# Reading a nanobody interface on a hemerythrin family protein

Our binder, a nanobody, covers a mostly helical surface of a hemerythrin family protein from Rhodocyclales. Leucines lie there among charged side chains, beside the loop that ends the target's chain. Nothing here has been measured: the structures and all changes in binding are a model's predictions.

Target: MDMRLEDWSDKLAFGIDVIDAQHKQLFELAASFEGNGDQIRVMKTLALLGNYVKEHFRDEEQLLELCAYPDLDAHRELHRTFRDMLRDLLADAGKMSLDEIADRVRYLINGWFYNHIMVADLDYVPLLKQRLGDTG

Starting nanobody: QVQLVESGGGLVQAGGSLRLSCAASGSTLSIYRMGWYRQAPGKERELVAAIGRRGGETYYADSVKGRFTISRDNAKNTVYLQMNSLKPEDTAVYYCAAASLTPFKVYWGQGTQVTVSS

Structure prediction before any mutation:
Amino acid sequence: MDMRLEDWSDKLAFGIDVIDAQHKQLFELAASFEGNGDQIRVMKTLALLGNYVKEHFRDEEQLLELCAYPDLDAHRELHRTFRDMLRDLLADAGKMSLDEIADRVRYLINGWFYNHIMVADLDYVPLLKQRLGDTG
Amino acid sequence: QVQLVESGGGLVQAGGSLRLSCAASGSTLSIYRMGWYRQAPGKERELVAAIGRRGGETYYADSVKGRFTISRDNAKNTVYLQMNSLKPEDTAVYYCAAASLTPFKVYWGQGTQVTVSS
């Protein structure tokens, strides 16, 4: 069975408003590809998604680094894998139908990134709250 | 939002000491976890030391343990890095950093140069 595709739900929420909003916005951007549009709009949205992912991962990694998260190197590798897949999509997009682009974005966000949140990102939440919240 | 200004860098001979200061304005430091980073020419920036909001929990990179001490004075809105037994490989630009859960972002100072001659 291939990767399960999931929509945003409250079970993905960490209880950290800014992170939760950023994660939710990625799912909202992914959903926008499933409506329809023309090639110019789709390519602009894809570039926006790429920039948003780059900035989100940078901010997340910097926070984890300052918190001395012990698995940061492994986490960065997961982010690099995702960025590579997105770069490949961007390189192929001019040769793809709009439906093919939407399917690939859904795989990346609703499949891979969903799993990344549930498996990798949730692992850092207790440390992040401890080190950036009230540590006594 | 917080603004950070580092000071105390300079040229020092190996074995010497320096004390870096990071003064904050625009917000109280008591809500931030603080850190010192460094970046040597041609290398990636690395975390050197970090200290929790109230000063109880600290972190040090292995390369500086026993030689560097991070501290904070929330009443003076300042964080410090005492650097002892300096080595040429400690030569870098040192940056102060601050973070909290909101806005889920690290704020950076402009950096101060530390040069350790052999």
């Amino acid at each position: 069975m291939d990767m399960r595709l999931e929509d945003w739900s409250d079970k993905l929420a960490f209880g950290i408003d800014v992170i939760d909003a950023q994660h939710k916005q990625l799912f909202e951007l992914a959903a926008s590809f499933e409506g329809n549009g023309d090639q110019i709009r789709v390519m602009k949205t894809l570039a926006l998604l790429g920039n948003y992912v780059k900035e989100h991962f940078r901010d997340e990694e910097q926070l984890l680094e300052l918190c001395a998260y012990p698995d940061l190197d492994a986490h960065r590798e997961l982010h690099r894998t995702f960025r590579d897949m997105l770069r490949d999509l961007l390189a192929d997009a001019g040769k793809m139908s709009l439906d093919e682009i939407a399917d690939r974005v859904r795989y990346l966000i609703n499949g891979w990134f969903y799993n990344h949140i549930m498996v990798a990102d949730l692992d850092y939440v207790p440390l992040l709250k401890q080190r950036l919240g009230d540590t006594g | 939002q917080v603004q950070l200004v580092e000071s105390g860098g300079g040229l020092v001979q190996a074995g010497g000491s320096l004390r870096l200061s990071c003064a904050a304005s625009g917000s109280t430091l008591s809500i931030y976890r603080m850190g010192w980073y460094r970046q040597a020419p041609g290398k990636e920036r690395e975390l050197v030391a970090a200290i929790g909001r109230r000063g109880g929990e600290t972190y040090y990179a292995d390369s500086v343990k026993g030689r560097f001490t991070i501290s904070r004075d929330n009443a003076k809105n300042t964080v410090y890095l005492q650097m002892n037994s300096l080595k040429p490989e400690d030569t870098a630009v040192y940056y102060c950093a601050a973070a909290s859960l909101t806005p889920f972002k690290v704020y950076w100072g402009q950096g101060t140069q530390v040069t350790v001659s052999s």

Numbering is sequential along each chain, not by an antibody scheme. Every edit is to the binder, and each round is compared with the parent, the best design so far.

## 1. Leu101 and Phe104

In the binder's CDR3 loop, Leu101 packs against the target's Ile16, Leu128 and Leu132, and Phe104 against its Val18, Ile19, Glu60, Leu63 and Leu128. What are p.Leu101Tyr and p.Phe104Leu predicted to do to binding?

Result: They impair it greatly. No reliable pose emerges. Tyrosine may be too bulky for leucine's place, but neither edit is tested alone.

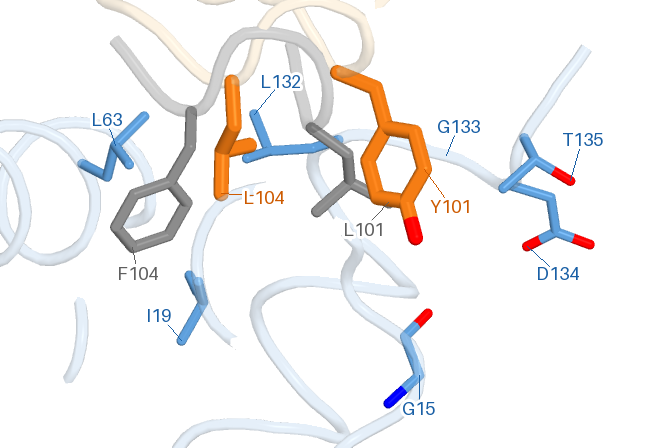
Edits p.Leu101Tyr and p.Phe104Leu near the target's Ile19, Leu63 and Leu132, with old side chains gray, new ones orange and target residues blue. Only one of the repeated predictions is pictured each time, with dashes for its possible hydrogen bonds; the description keeps to bonds found in a majority of the models.

## 2. Arg54 and Phe104

CDR2's Arg54 forms a salt bridge with the target's Asp134, while Phe104 occupies its largely nonpolar patch. Is the variant with p.Arg54Lys and p.Phe104Gln predicted to bind more tightly than the parent?

Result: No, far less tightly. The model cannot place it with confidence. Lysine keeps the charge, so suspicion leans toward the polar glutamine.

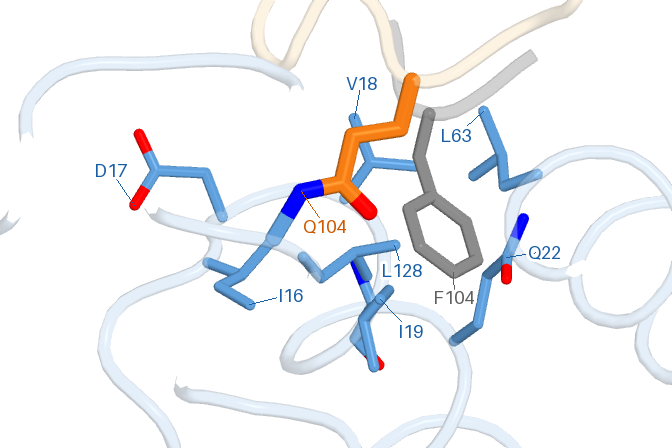
Edit p.Phe104Gln near the target's Val18, Ile19 and Leu63.

## 3. Leu101 and Phe104

Both binder residues lean on the target's Leu128 and its nonpolar neighbors. Do p.Leu101Asp and p.Phe104His cost us any predicted binding?

Result: Yes, a great deal. The docking becomes uncertain. Burying aspartate among leucines would strip water from its charge, a plausible penalty, though histidine may contribute.

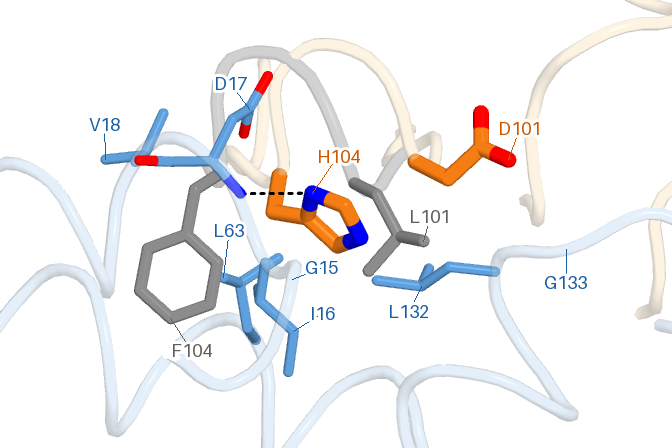
Edits p.Leu101Asp and p.Phe104His near the target's Ile16, Val18, Leu63 and Leu132.

## 4. Thr28 and Ala99

CDR1's Thr28 has no lasting contact with the target; CDR3's Ala99 grazes the target's Leu63, Leu66 and Leu132. Do p.Thr28Ser and p.Ala99Phe reduce the computed affinity?

Result: Yes, sharply. No dependable complex is found. The likelier cause is a ring crowding a space that suits alanine's methyl group.

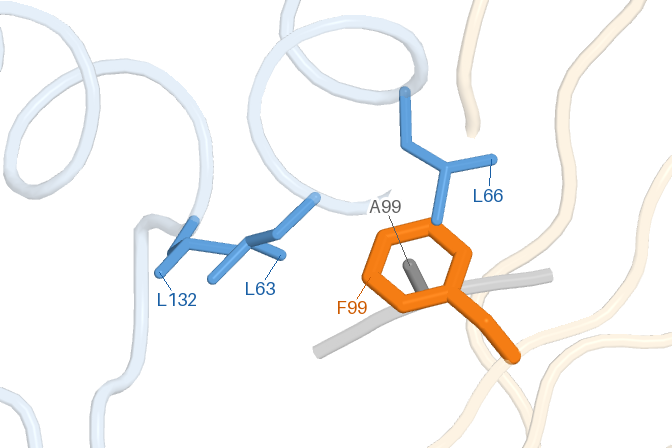
Edit p.Ala99Phe near the target's Leu63, Leu66 and Leu132.

## 5. Ala99 and Leu101

The binder's Ala99 brushes the target's leucines, and Leu101 rests firmly on Leu128 and Leu132 there. Would you call p.Ala99Ile with p.Leu101Tyr a predicted gain or loss?

Result: Seemingly a large loss, with no trustworthy pose. Both edits add bulk near the target's Leu132, and either could overfill the site.

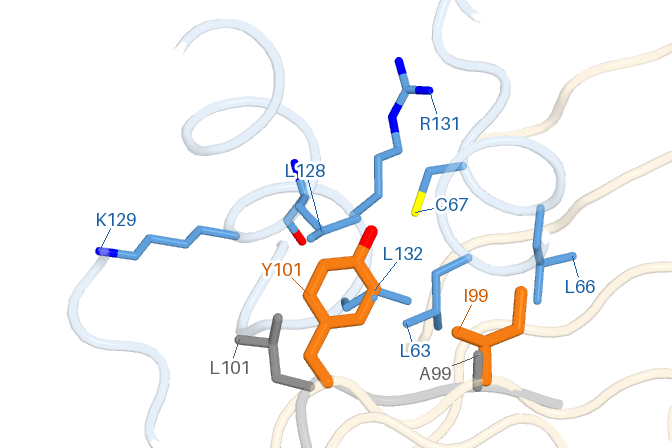
Edits p.Ala99Ile and p.Leu101Tyr, laid onto the parent's pose, near the target's Leu63, Leu66, Leu128 and Leu132.

## 6. Leu29 and Glu57

CDR1's Leu29 makes no regular target contact; CDR2's Glu57 packs against the target's Arg131 and forms a salt bridge with it. How should p.Leu29Ile and p.Glu57Asp affect modelled binding?

Result: They enhance it, and this becomes the parent. Asp57 keeps both interactions, and Ile29 stays off the target. A shorter acid may lose less freedom on pairing, but these unchanged contacts do not explain the gain.

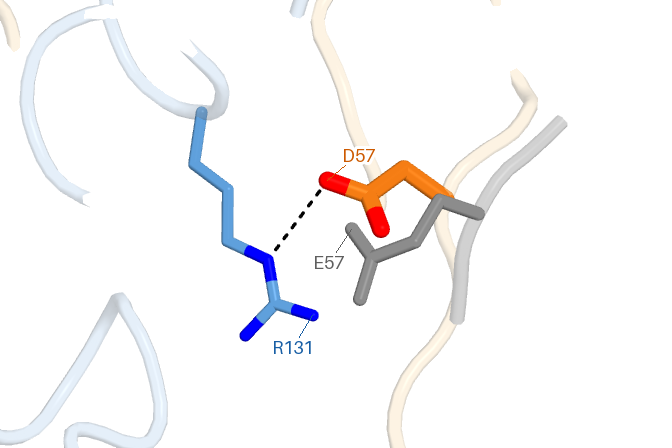
Edit p.Glu57Asp beside the target's Arg131.

## 7. Gly52 and Ser100

CDR2's Gly52 just reaches the target's Gly136, and CDR3's Ser100 skims its Leu63 and Leu132. With p.Gly52Gln and p.Ser100Arg, is tighter binding expected?

Result: No, much weaker binding. The pose is unresolved. Glutamine may need room or backbone geometry that this glycine position cannot offer.

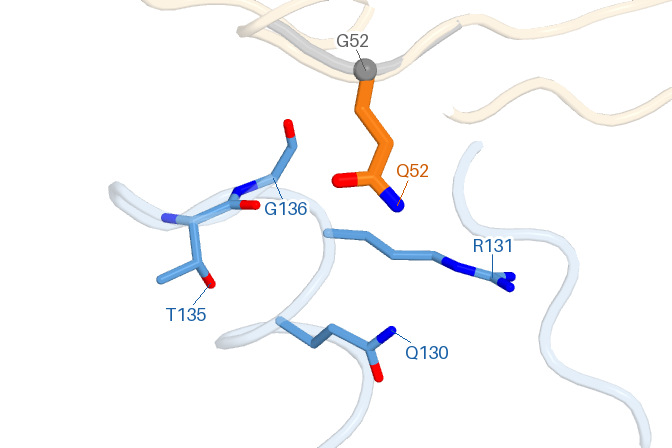
Edit p.Gly52Gln, laid onto the parent's pose, near the target's Arg131, Thr135 and Gly136.

## 8. Ser100 and Val106

The binder's Ser100 lies lightly against the target's leucines, while Val106, also in CDR3, packs against the target's Gln62 and Leu63. Do p.Ser100His and p.Val106Tyr carry a predicted cost?

Result: Yes, a heavy one. No convincing arrangement appears. Tyrosine may be too large where valine meets the helix, though histidine could also interfere.

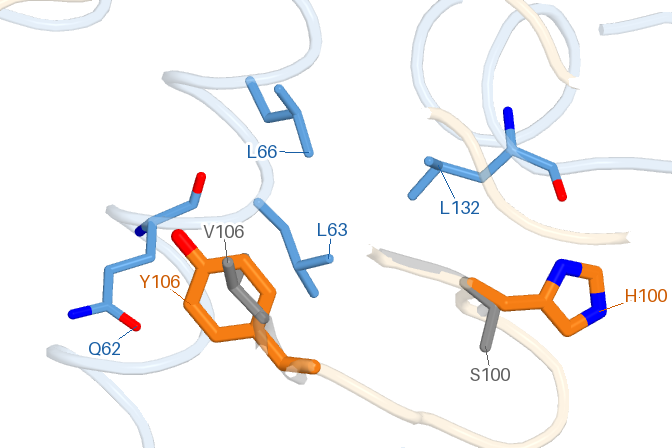
Edits p.Ser100His and p.Val106Tyr, laid onto the parent's pose, near the target's Gln62, Leu63 and Leu132.

## 9. Ser100 and Pro103

In CDR3, Ser100 grazes the target's Leu63 and Leu132, and Pro103 its Val18. Do p.Ser100Arg and p.Pro103Asp lower the predicted affinity?

Result: No, they raise it, and both are carried forward. Arg100 only brushes the target's Leu132, and Asp103 its Val18. However, the binder's Leu101 adds packing on the target's Lys129, and Phe104 on its Gln22 and His56, so the loop probably settles differently. Arginine is evidently tolerated here, which points toward Gln52 in round 7, unless Asp103 compensates.

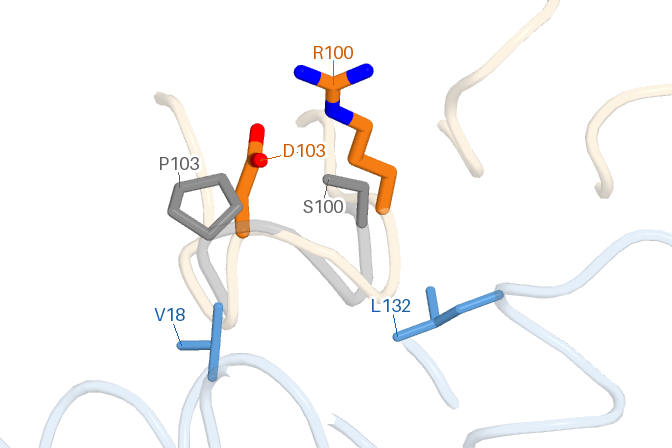
Edits p.Ser100Arg and p.Pro103Asp near the target's Val18 and Leu132.

## 10. Leu101 and Phe104

The binder's Leu101 now meets the target's Ile16, Leu128, Lys129 and Leu132; Phe104 meets its Val18, Ile19, Gln22, His56, Asp59, Glu60 and Leu63. Would you judge p.Leu101Ile with p.Phe104Leu a computed gain or loss?

Result: Apparently a loss. Ile101 gains the target's Gly133 and a backbone hydrogen bond with its Leu132, but releases Leu128 and Lys129. Leu104 gives up the target's His56, Glu60 and Leu63. Shape seems to matter even when both side chains stay nonpolar.

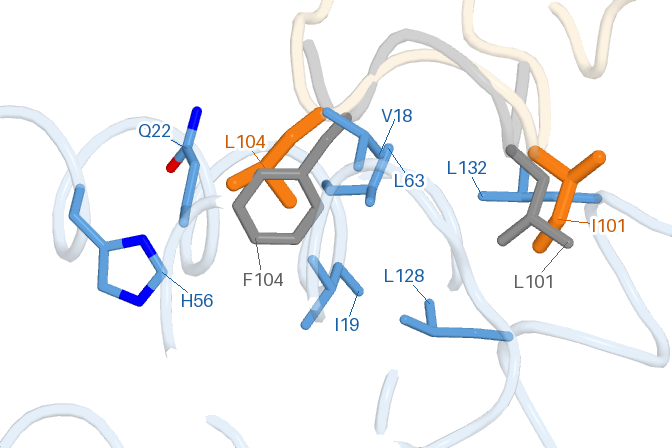
Edits p.Leu101Ile and p.Phe104Leu near the target's Val18, Ile19, Leu128 and Leu132.

## 11. Ala50 and Phe104

CDR2's Ala50 lightly contacts the target's Leu66, and Phe104 lies between the target's Ile19 and Leu63. What do p.Ala50Asp and p.Phe104Tyr do to predicted binding?

Result: They weaken it severely. Tyr104 keeps the target's Ile19, Glu60 and Leu63 and hydrogen-bonds to its Tyr124. Asp50 presses on the target's Leu66, with which the binder's Arg33 loses its packing and hydrogen bond; Asp57 also stops packing on the target's Arg131. A charge against leucine may unsettle this whole region.

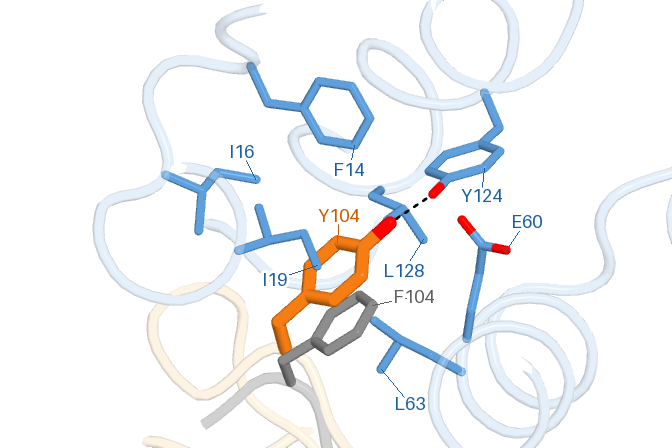
Edit p.Phe104Tyr near the target's Ile19, Glu60, Leu63 and Tyr124.

## 12. Tyr59 and Lys105

CDR2's Tyr59 rests on the target's Ala68, and CDR3's Lys105 skims its Leu63. Should p.Tyr59Asn with p.Lys105Val bind more tightly in the model?

Result: No, far less tightly, and no credible pose remains. Asparagine may be a poor substitute for a ring covering alanine, but valine's share is unknown.

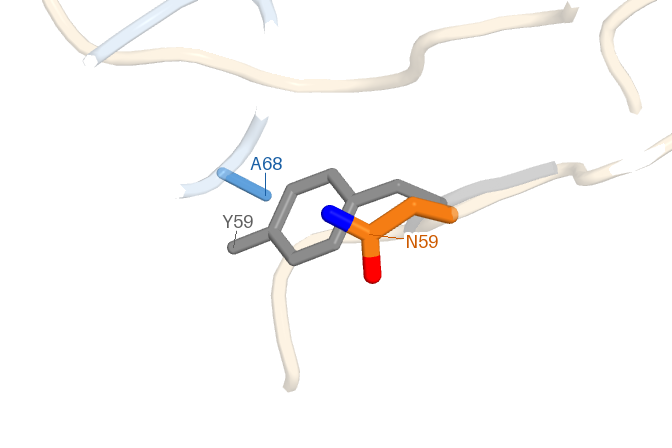
Edit p.Tyr59Asn, laid onto the parent's pose, beside the target's Ala68.

## 13. Asp57 and Phe104

The binder's Asp57 pairs with the target's Arg131, while Phe104 fills the patch around the target's Ile19. Do p.Asp57Ser and p.Phe104Ser cost any expected binding?

Result: Yes, much is lost. Ser57 has no persistent contact, and Ser104 holds only the target's Val18. The binder's Leu101 leaves the target's Leu128, and framework Trp108 leaves its Gln62. Losing the salt bridge is one likely cause.

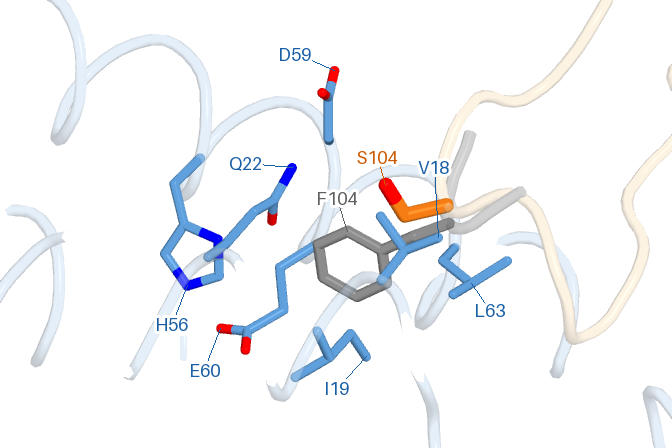
Edit p.Phe104Ser near the target's Val18, Ile19 and Leu63.

## 14. Arg33 and Arg53

CDR1's Arg33 hydrogen-bonds to the backbone of the target's Leu66 and packs against its Leu66, Cys67, Arg131 and Leu132, despite sharing Arg131's charge. CDR2's Arg53 grazes the target's Leu132, Gly133 and Asp134. Do p.Arg33Glu and p.Arg53Ser reduce the modelled affinity?

Result: Yes, they reduce it. Glu33 forms a salt bridge with the target's Arg131 but loses the hydrogen bond and Cys67. Ser53 has no steady partner, and the binder's Asp57 trades packing on Arg131 for a hydrogen bond involving backbone. The new charge pair apparently cannot repay these losses.

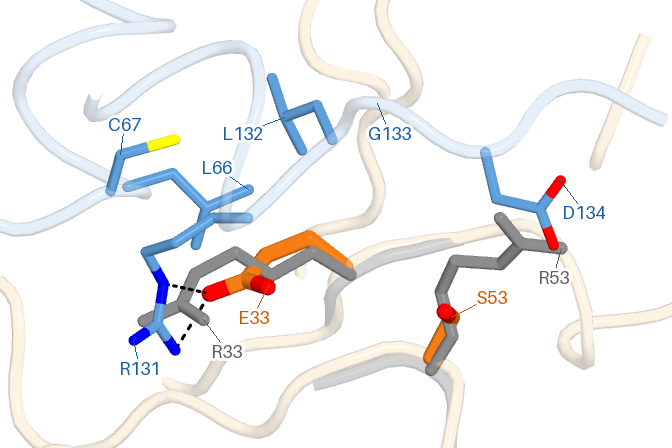
Edits p.Arg33Glu and p.Arg53Ser near the target's Leu66, Arg131 and Asp134.

## 15. Ala99 and Arg100

The binder's Ala99 and Arg100 both brush the target's Leu132, and Ala99 also its Leu63 and Leu66. In your view, is p.Ala99Val with p.Arg100Pro a predicted gain or loss?

Result: Seemingly a large loss, without a reliable docking. Proline may distort the loop, and valine may crowd it. Every enlargement of Ala99 has fared badly, though always alongside another edit.

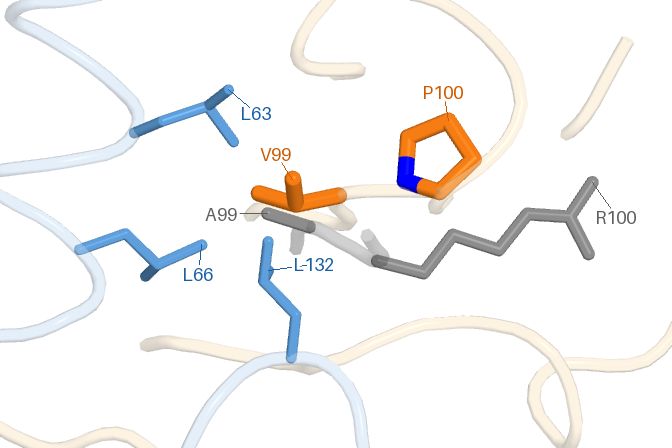
Edits p.Ala99Val and p.Arg100Pro near the target's Leu63, Leu66 and Leu132.

## 16. Asp57 and Phe104

The binder's Asp57 bridges to the target's Arg131, and Phe104 spans the target's Val18 and Leu63. What effect on binding is predicted for p.Asp57Ser with p.Phe104Asn?

Result: They impair it greatly. Ser57 hydrogen-bonds to the target's Arg131, and Asn104 to its Gln22 while packing on Val18 and Ile19. The binder's Leu101 loses the target's Lys129. A neutral hydrogen bond may not replace the salt bridge, though position 104 again changes too.

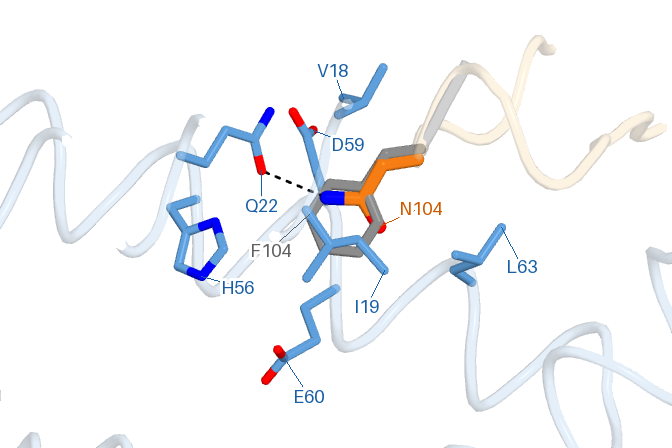
Edit p.Phe104Asn near the target's Val18, Ile19 and Gln22.

## 17. Arg33 and Asp103

The binder's Arg33 reaches the target's Leu66 backbone, Cys67, Arg131 and Leu132, while Asp103 skims the target's Val18. Is the variant with p.Arg33Val and p.Asp103Ser expected to bind more tightly?

Result: No, much less tightly. Val33 keeps only packing on the target's Leu66 and Leu132; Ser103 still grazes Val18. The binder's Leu101 loses the target's Leu128 and Lys129, Trp108 loses its Gln62, and Lys105 nears its like-charged Arg58. As in round 14, arginine's reach and hydrogen bond seem to be missed.

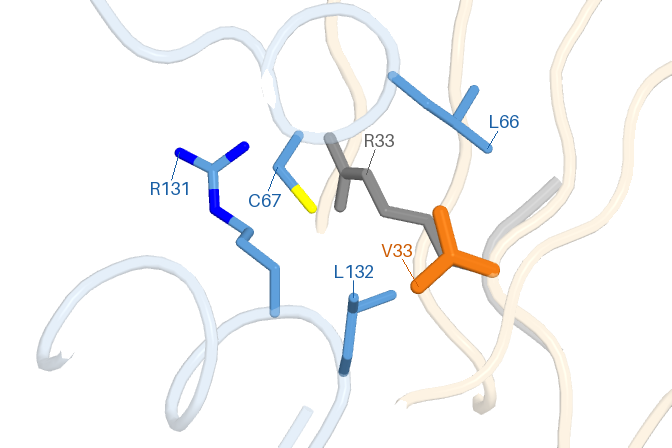
Edit p.Arg33Val near the target's Leu66, Cys67, Arg131 and Leu132.

## 18. Tyr59 and Phe104

The binder's Tyr59 covers the target's Ala68, and Phe104 packs broadly across the target's Val18, Ile19, Leu63 and nearby polar residues. Do p.Tyr59Phe and p.Phe104Gly cost us any predicted binding?

Result: No, they gain binding, and both are kept. Phe59 still covers the target's Ala68, Gly104 only skims its Val18, Gln22, Asp59 and Leu63, and the binder's Leu101 gains a backbone hydrogen bond with the target's Leu132. Glycine may let the loop relax, or the gain may come from Phe59. The contacts leave this open, but the ring at 104 is dispensable here.

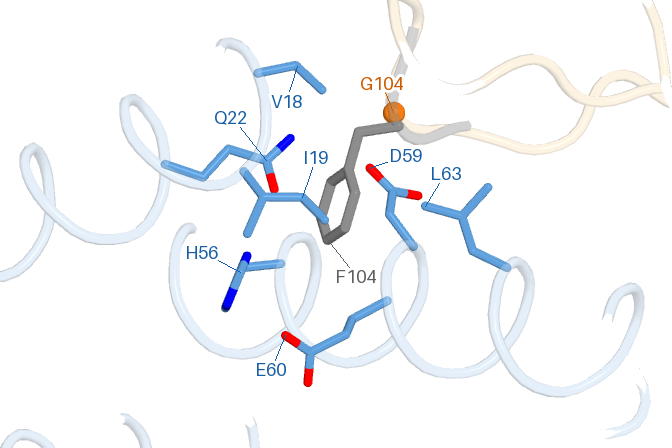
Edit p.Phe104Gly near the target's Val18, Gln22, Asp59 and Leu63.

## What this target wants

The best design comes from round 18 and is predicted to bind far better than the start, with a confidently modelled interface. It carries p.Leu29Ile, p.Glu57Asp, p.Tyr59Phe, p.Ser100Arg, p.Pro103Asp and p.Phe104Gly.

Final nanobody: QVQLVESGGGLVQAGGSLRLSCAASGSTISIYRMGWYRQAPGKERELVAAIGRRGGDTFYADSVKGRFTISRDNAKNTVYLQMNSLKPEDTAVYYCAAARLTDGKVYWGQGTQVTVSS

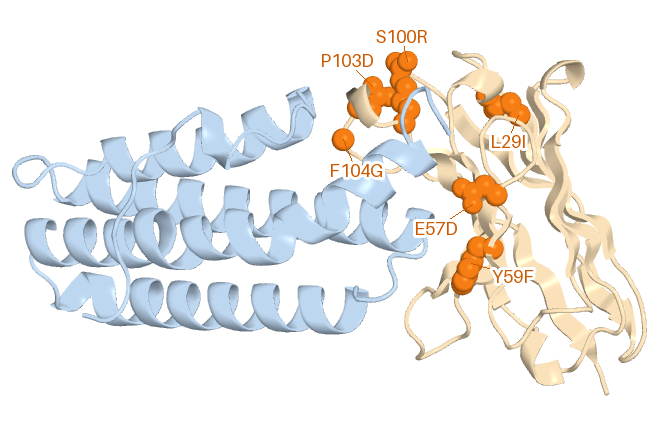
The final complex, with the target pale blue, the binder pale orange and side chains that differ from the start as orange spheres.

Because the edits come in pairs, preferences at single positions remain inferences. The predictions favor arginine at binder position 33, reaching the target's Leu66 backbone, and leucine at 101, against its Ile16, Lys129, Leu132 and Gly133. They favor an acid at 57 for the target's Arg131 and an aromatic ring at 59 over its Ala68. The binder's Arg53 ends up pairing with the target's Asp134, Val106 packs on its Gln62 and Leu63, and the untested framework residues Tyr37, Leu47 and Trp108 cover its Gln62, Glu65 and Leu66.

Within CDR3, the predictions favor Arg100 with Asp103, and glycine at 104 when Phe59 accompanies it. They disfavor enlarging the binder's Ala50, Gly52, Ala99 or Val106, placing acids against the target's leucines, and putting polar side chains at 104.